# Side-chain replacements in a minibinder for an acyl carrier protein

The target is an acyl carrier protein from Cognatishimia.

Target sequence: MTDNTSSVATWPEDLEPEKLDQIIAIIAKEGMVDIESVTPGATLESLSIASVDVVSILMAVEEDLGIYVPIDNELAAAKNLSEFIAKIASQGDGESDAGSPAAI

Starting binder sequence: MSREEYYRRFYEFLKSQDFRTDDEFLEKLLGDIYEELLRILTEFFPDGDKLTEEEEEKLERLIKAFEFLAEVKDKKRRRRN

This is the structural model for those sequences.
């Protein structure tokens, strides 16, 4: 991956690689597409991911990662999978830390 | 409960739903899933057990998605205050 100077879409840089890989795997599984086709520039439309598959992706994200993703117009505005994943990841950053203070 | 009775109960539940909402994307997802569910259930219900195993799996997937979205919609209504 040497395209730092390219204008092509890239995955969100702030996201942990392990979480990114998990979300990509969920998209491929629930969308019933090859994982190789799940690229930052792909779209739900270009992958022929149906509305039921979109919902299944979000359900699996919540179930597997504990991230509740609001189904709203901001999510719908995602231009590609990079933005879609960025929206998903942004929901988990603030809420998932709420349990850590109880350990102290 | 039999599979036929389960689908019959869900069909009646589906017909009683109002899935209008302020969020266009949520409404679109609900509507798309509702239309597909209605198509399958109306074909299945008059003819009994004519669905293939593949169609039944698709139906179960659609039911789960619809129930999830219905809960999402209900949560947004509670926050509208």
């Amino acid at each position: 991956m040497t395209d730092n100077t390219s204008s092509v879409a890239t995955w969100p840089e702030d996201l942990e690689p392990e979480k990114l890989d998990q979300i990509i795997a969920i998209i491929a599984k629930e969308g019933m597409v090859d994982i190789e086709s799940v690229t930052p520039g792909a779209t739900l439309e270009s992958l022929s991911i149906a509305s039921v598959d979109v919902v299944s992706i979000l359900m699996a994200v919540e179930e597997d990662l504990g991230i509740y993703v609001p189904i709203d117009n901001e999510l719908a505005a995602a231009k590609n999978l990079s933005e879609f994943i960025a929206k998903i990841a942004s929901q988990g950053d603030g809420e998932s830390d709420a349990g850590s203070p109880a350990a102290i | 409960m039999s599979r036929e009775e389960y689908y019959r109960r869900f069909y009646e539940f589906l017909k009683s739903q109002d899935f209008r909402t302020d969020d266009e994307f949520l409404e679109k997802l609900l509507g798309d899933i509702y239309e597909e569910l209605l198509r399958i259930l109306t074909e299945f219900f008059p003819d009994g057990d004519k669905l293939t195993e593949e169609e039944e799996e698709k139906l179960e997937r659609l039911i789960k998605a619809f129930e999830f979205l219905a809960e999402v919609k209900d949560k947004k209504r509670r926050r509208r205050n």

All structures and binding effects here are computed predictions that only experiments could confirm.

## The two helices facing target Val55 and Ile71

The first mutant has tyrosine in place of both Phe66 and Phe68, methionine in place of Val72 and arginine in place of Lys75. Phe68 rests on target Val55 and Met59, Val72 grazes target Tyr68, and the others make no lasting contact. The set is predicted to be advantageous and becomes the baseline, the design that subsequent mutants build on.

Binder Tyr68 keeps the ring's packing and adds a hydrogen bond to target Glu62. Met72 reaches target Tyr68, Pro70 and Ile71, Arg75 brushes target Tyr68, and Tyr66 stays off the interface. Binder Leu29 also gains target Ile71. The added hydroxyl and longer nonpolar chain are plausible contributors, though neither is tested alone.

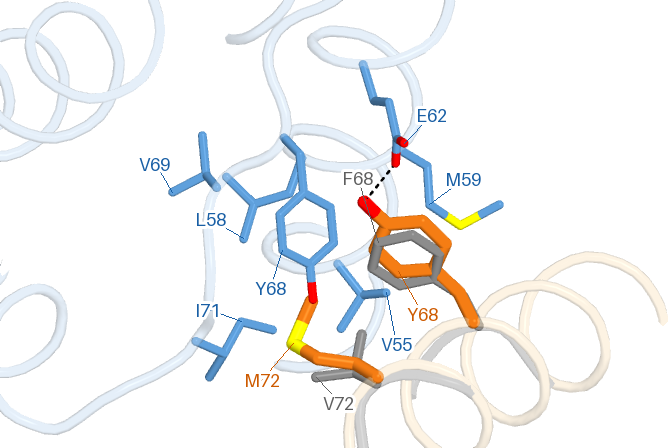
Tyrosine in place of Phe68 and methionine in place of Val72, with old side chains gray, new ones orange, and target residues including Met59, Glu62 and Ile71 blue. Each close-up shows one of several predicted models, with close polar atoms joined by dashes; the discussion ignores those that don't recur across predictions.

Next come glycine in place of both Phe25 and binder Tyr68, tyrosine in place of Leu26 and lysine in place of Leu69. Phe25 and Leu26 cover the patch around target Ile71, while the other two meet target Val55. This is predicted to be severely damaging. No reliable bound arrangement emerges, perhaps because two packing rings vanish, glycine destabilizes helices and a charge arrives at a nonpolar surface.

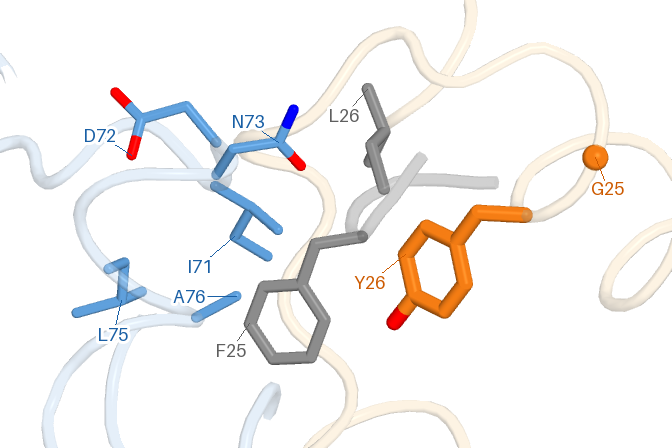
Glycine in place of Phe25 and tyrosine in place of Leu26, overlaid on the baseline pose beside target Ile71, Leu75 and Ala76.

Another mutant puts tyrosine in place of Asp23, leucine in place of both Phe25 and Lys28, and phenylalanine in place of Ala65. Asp23 and Lys28 only skim the target, Phe25 lies against target Ile71, Leu75 and Ala76, and Ala65 faces target Val55. It is predicted to be highly damaging. The binder cannot be placed with confidence, so crowding by a ring where alanine fitted is only one possible cause.

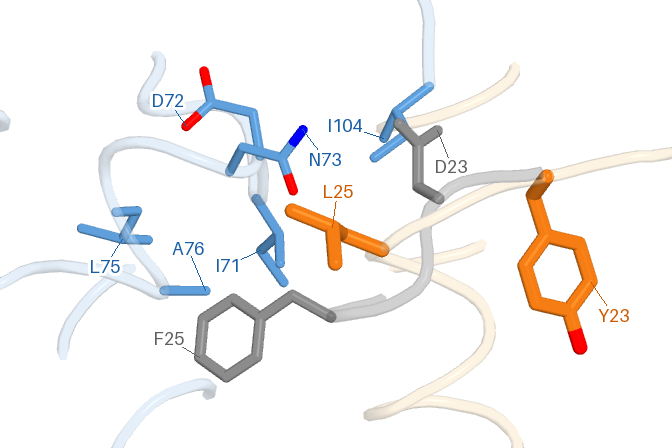
Leucine in place of Phe25 and tyrosine in place of Asp23, near target Ile71, Asp72 and Ala76.

Now take leucine in place of Glu24, arginine in place of Leu29, threonine in place of Asp32 and glutamate in place of binder Tyr68. Glu24 grazes target Asn73, Leu29 contacts target Ser51 and Ile71, and the other two hydrogen-bond to target Ser51 and Glu62, respectively. The combination is predicted to be strongly damaging, with no convincing complex. Charge may be the problem, since arginine enters a hydrophobic site and the glutamate would face the target's own Glu62.

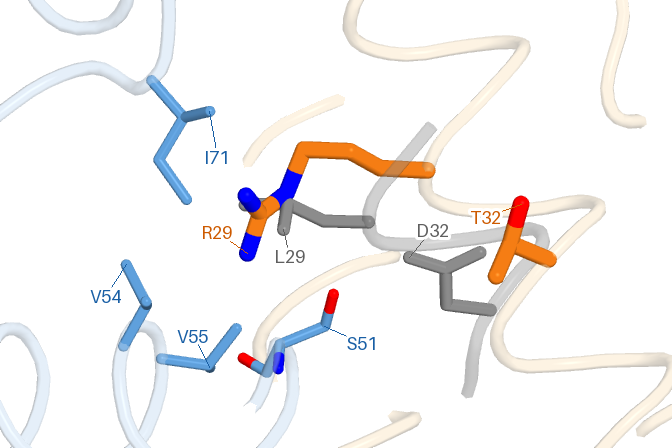
Arginine in place of Leu29 and threonine in place of Asp32, superimposed on the baseline pose by target Ser51, Val54 and Ile71.

## Around target Pro70 to Asp72

Methionine in place of Lys76 removes a side chain that hydrogen-bonds to the backbone of target Ile71. The replacement is predicted to be advantageous and joins the baseline. Met76 lies along target Pro70, Ile71 and Asp72, although binder Phe25 loses target Leu75. An exposed hydrogen bond competes with water, so broader packing may well be worth more here.

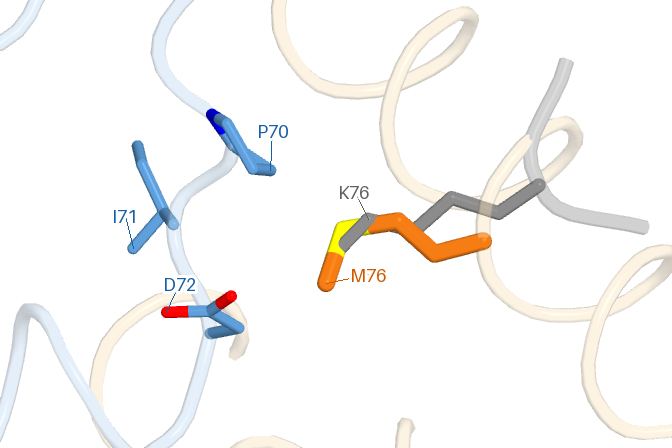
Methionine in place of Lys76, beside target Pro70, Ile71 and Asp72.

## The hydrophobic center and its neighbors

Alanine in place of Leu29 shortens a helix 2 residue that sits against target Ser51, Val54 and Ile71. This alone is predicted to be severely damaging. Ala29 retains only a glancing contact with target Ser51, and binder Arg61 loses its salt bridge to target Glu30. New hydrogen bonds from binder Asp23 and Glu24 to target Asn73 apparently cannot offset the missing packing.

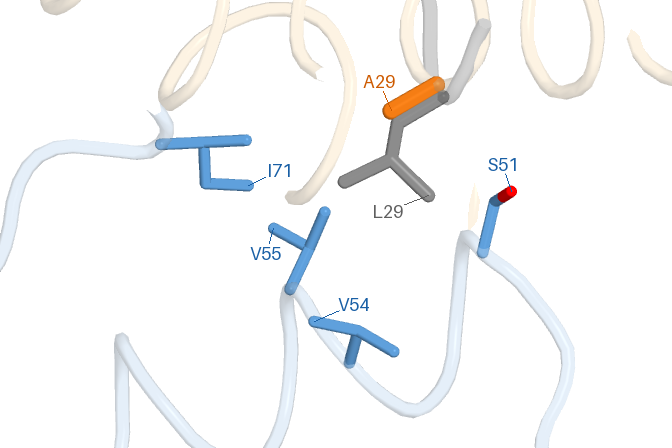
Alanine in place of Leu29, facing target Ser51, Val54, Val55 and Ile71.

Isoleucine in place of Leu29 comes with lysine in place of Asp18, threonine in place of Ile63 and leucine in place of Ala70. Of the old residues, only Leu29 steadily touches the target. The mutant is predicted to be damaging. Ile29 keeps target Ser51 and Ile71 but misses Val54, suggesting that side-chain shape matters. The other replacements remain off the interface but could affect the binder's fold.

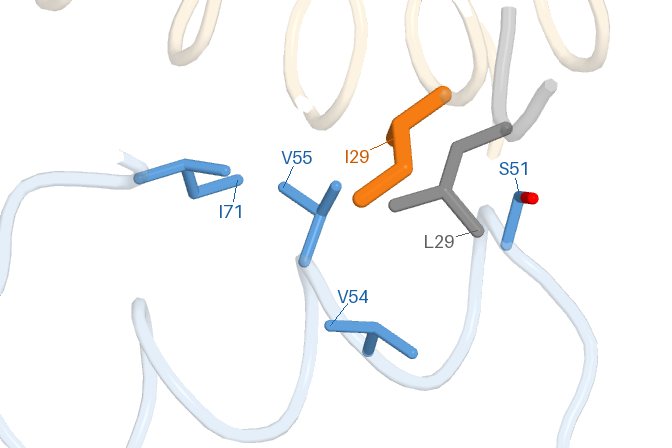
Isoleucine in place of Leu29, with target Ser51, Val54 and Ile71.

The next mutant has tryptophan in place of Phe25, which contacts target Ile71 and Ala76, and arginine in place of Gly31, which has no steady partner. The pair is predicted to be tolerated, with essentially no change, and is not carried forward. Trp25 additionally reaches target Leu44, Val54, Leu75 and Phe84, Arg31 stays clear, and binder Arg61 loses packing against target Val52. There seems to be room for a larger ring, but the contacts do not explain why it gains nothing.

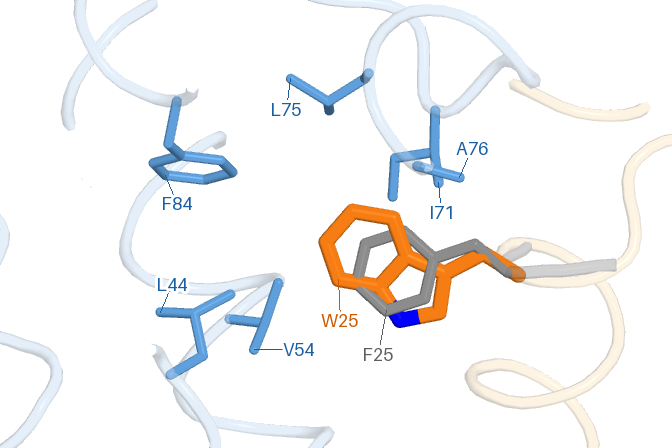
Tryptophan in place of Phe25, among target Leu44, Val54, Ile71 and Phe84.

Phenylalanine in place of both Leu29 and Leu69 enlarges one residue facing target Ser51, Val54 and Ile71 and another facing target Val55. This is predicted to be very damaging, and no dependable pose is found. One or both rings may be too bulky for these sites.

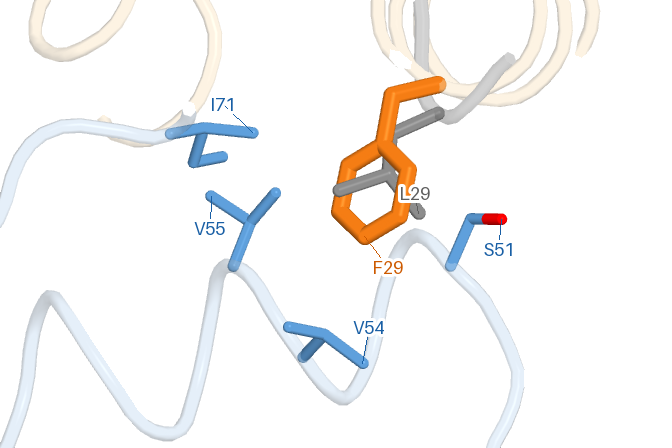
Phenylalanine in place of Leu29, near target Ser51, Val54, Val55 and Ile71.

Consider serine in place of Lys28, leucine in place of Ile33, tryptophan in place of Lys64 and lysine in place of Arg80. Ile33 rests on target Ser51 and Val52, Lys28 and Lys64 skim target Ser51 and Met59, respectively, and Arg80 has no stable contact. Together they are predicted to be strongly damaging.

Trp64 settles against target Met59, but Ser28 and Leu33 lose target Ser51, and binder Arg61 loses its hydrogen bond and salt bridge to target Glu30. These losses may outweigh the new packing, though no single replacement can be blamed.

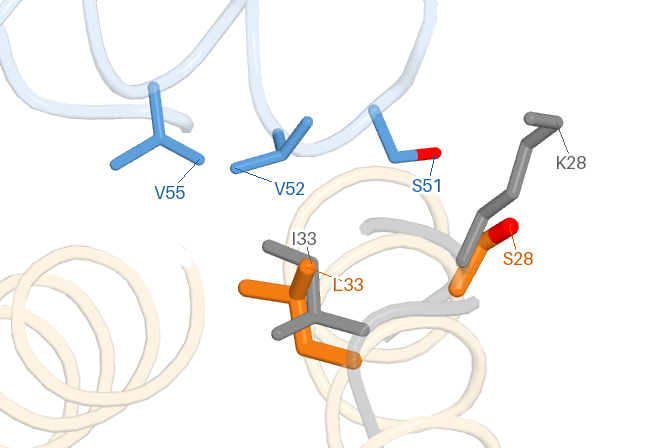
Leucine in place of Ile33 and serine in place of Lys28, beside target Ser51, Val52 and Val55.

Alanine in place of Leu69 trims a helix 3 residue that leans on target Val55. It is predicted to be damaging. Ala69 still touches that valine, but binder Arg61 loses target Val52 and binder Met76 loses target Asp72, while Phe25 gains target Asp72, Asn73 and Leu75. Leucine's bulk may therefore help set how the binder sits.

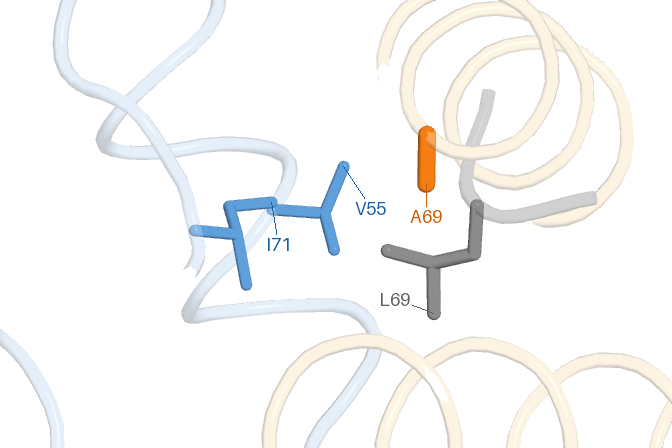
Alanine in place of Leu69, opposite target Val55 and Ile71.

## The rim and outer surface

Arginine in place of Lys58 and alanine in place of Arg79 alter residues with no consistent target contact. The mutant is predicted to be advantageous, and both replacements enter the baseline. Arg58 lightly touches target Ala50, Val52 and Asp53, while Ala79 makes no contact. Attraction to the aspartate could help, but such faint contacts do not really explain the gain.

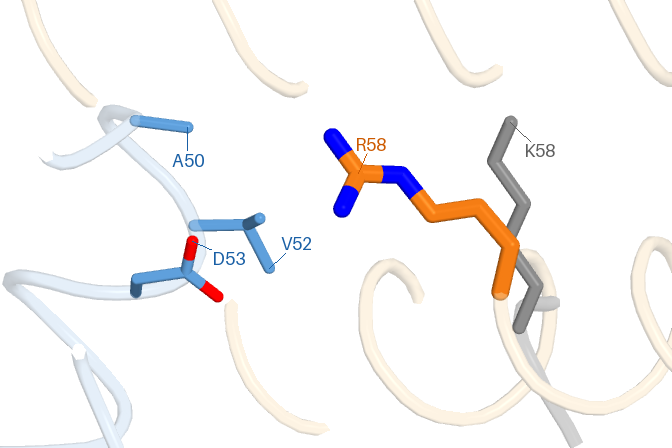
Arginine in place of Lys58, near target Ala50, Val52 and Asp53.

Arginine in place of Glu4 reverses a charge on helix 1, away from the target. It is predicted to be tolerated, making no real difference, and the baseline keeps Glu4. Arg4 is also out of reach, which probably accounts for the neutral result.

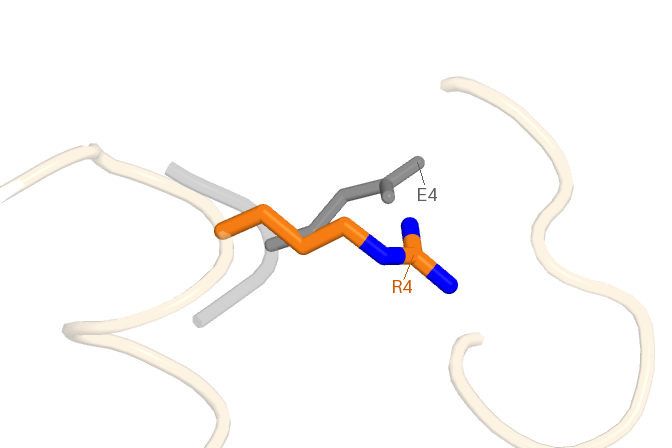
Arginine in place of Glu4, with no target residue near enough to show.

## Binder Phe25 and the polar contacts

Alanine in place of Phe25 removes the ring lying on target Ile71 and Ala76. The replacement is predicted to be damaging. Ala25 merely brushes these residues and target Asn73. Together with the tolerated tryptophan, this suggests that the site favors a large hydrophobic group.

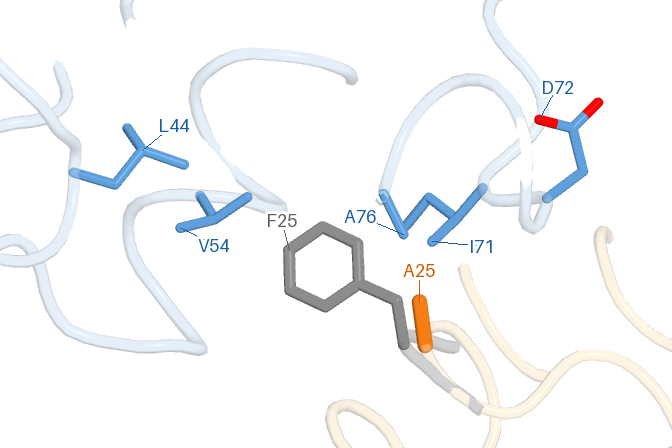
Alanine in place of Phe25, with target Leu44, Ile71 and Ala76.

Serine in place of Asp23 changes a loop residue that sits against target Asp72. It is predicted to be damaging. Yet Ser23 keeps that contact and hydrogen-bonds to the backbone of target Ile71, and binder Phe25 regains target Leu75. The contacts leave this result unexplained.

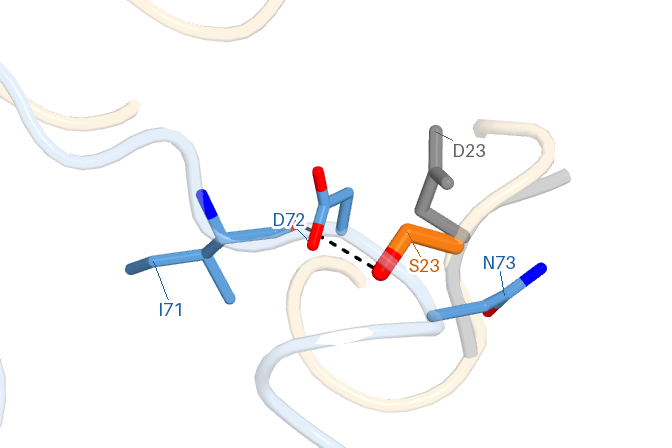
Serine in place of Asp23, beside target Ile71, Asp72 and Asn73.

A broader mutant has glutamine in place of Phe25, asparagine in place of Asp32, lysine in place of Met72 and tyrosine in place of Arg75. Phe25 and Met72 share target Ile71, Asp32 hydrogen-bonds to target Ser51, and Arg75 lies on target Tyr68. The set is predicted to be severely damaging.

Gln25 hydrogen-bonds to target Asn73, Asn32 keeps the bond to target Ser51, and Lys72 forms a salt bridge with target Glu62. However, Lys72 misses target Pro70 and Ile71, Tyr75 disengages, and binder Leu26, Ile33 and Met76 all lose some packing. The new polar pairings seem a poor trade for nonpolar coverage.

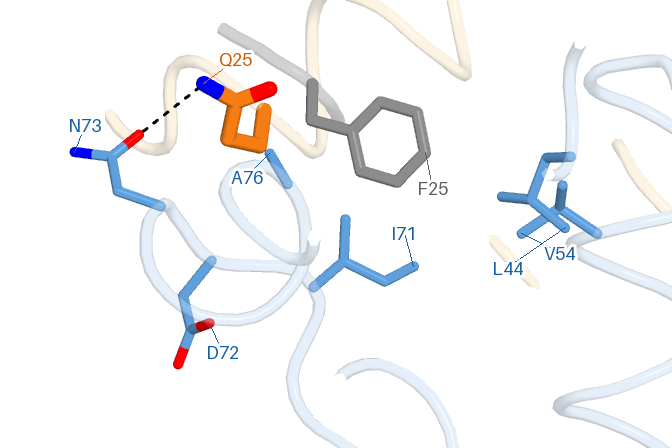
Glutamine in place of Phe25, near target Ile71, Asp72, Asn73 and Ala76.

Lysine in place of Arg61 is paired with alanine in place of Leu69, the neighbor of target Val55. Arg61 forms salt bridges with target Glu30 and Asp53 and hydrogen-bonds to target Ser56 and the Glu30 backbone. This mutant is predicted to be damaging. Lys61 keeps the backbone bond and the Asp53 bridge but loses the other links, consistent with lysine having fewer hydrogen-bond donors. Since Ala69 is damaging by itself, the lysine's own cost is uncertain.

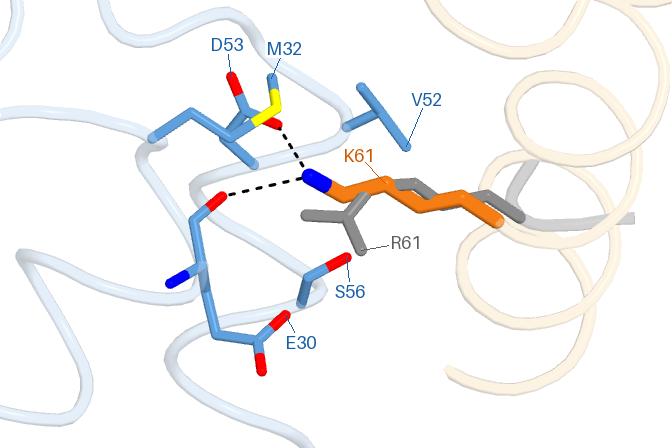
Lysine in place of Arg61, among target Glu30, Val52, Asp53 and Ser56.

## The whole interface

The best design overall carries Arg58, Tyr66, Tyr68, Met72, Arg75, Met76 and Ala79, a combination predicted to be highly advantageous relative to the start.

Final binder sequence: MSREEYYRRFYEFLKSQDFRTDDEFLEKLLGDIYEELLRILTEFFPDGDKLTEEEEERLERLIKAYEYLAEMKDRMRRARN

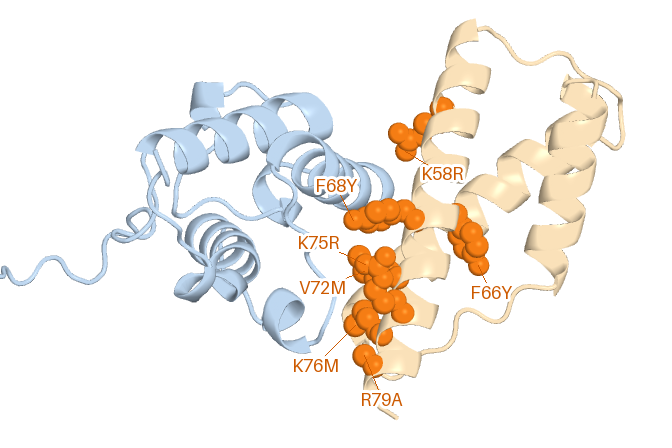
The final complex, with the target pale blue, the binder pale orange and side chains that differ from the start as orange spheres.

The predictions favor a closely fitted hydrophobic face over target Val52, Val54, Val55 and Ile71. On binder helix 2, that means leucine at 29 and a large aromatic at 25, supported by Leu26 and Ile33. On helix 3, leucine is preferred to alanine at 69, alongside Leu62 and the small Ala65. Long, flexible nonpolar chains at binder positions 72 and 76 cover target Pro70 and Ile71, with the clearest evidence for Met76.

Around this face, the favored design pairs binder Asp32 with target Ser51, binder Tyr68 with target Glu62, and binder Arg61 with target Glu30, Asp53 and Ser56, although none of these is tested in isolation. It also keeps Asp23 in the binder's loop.

The predictions argue against shrinking binder positions 25, 29 or 69 to alanine. Less directly, they disfavor glycine or new charges in the hydrophobic face, and aromatic rings at 29, 65 or 69. Above all, they favor preserving the central packing over trading it for an extra hydrogen bond or salt bridge.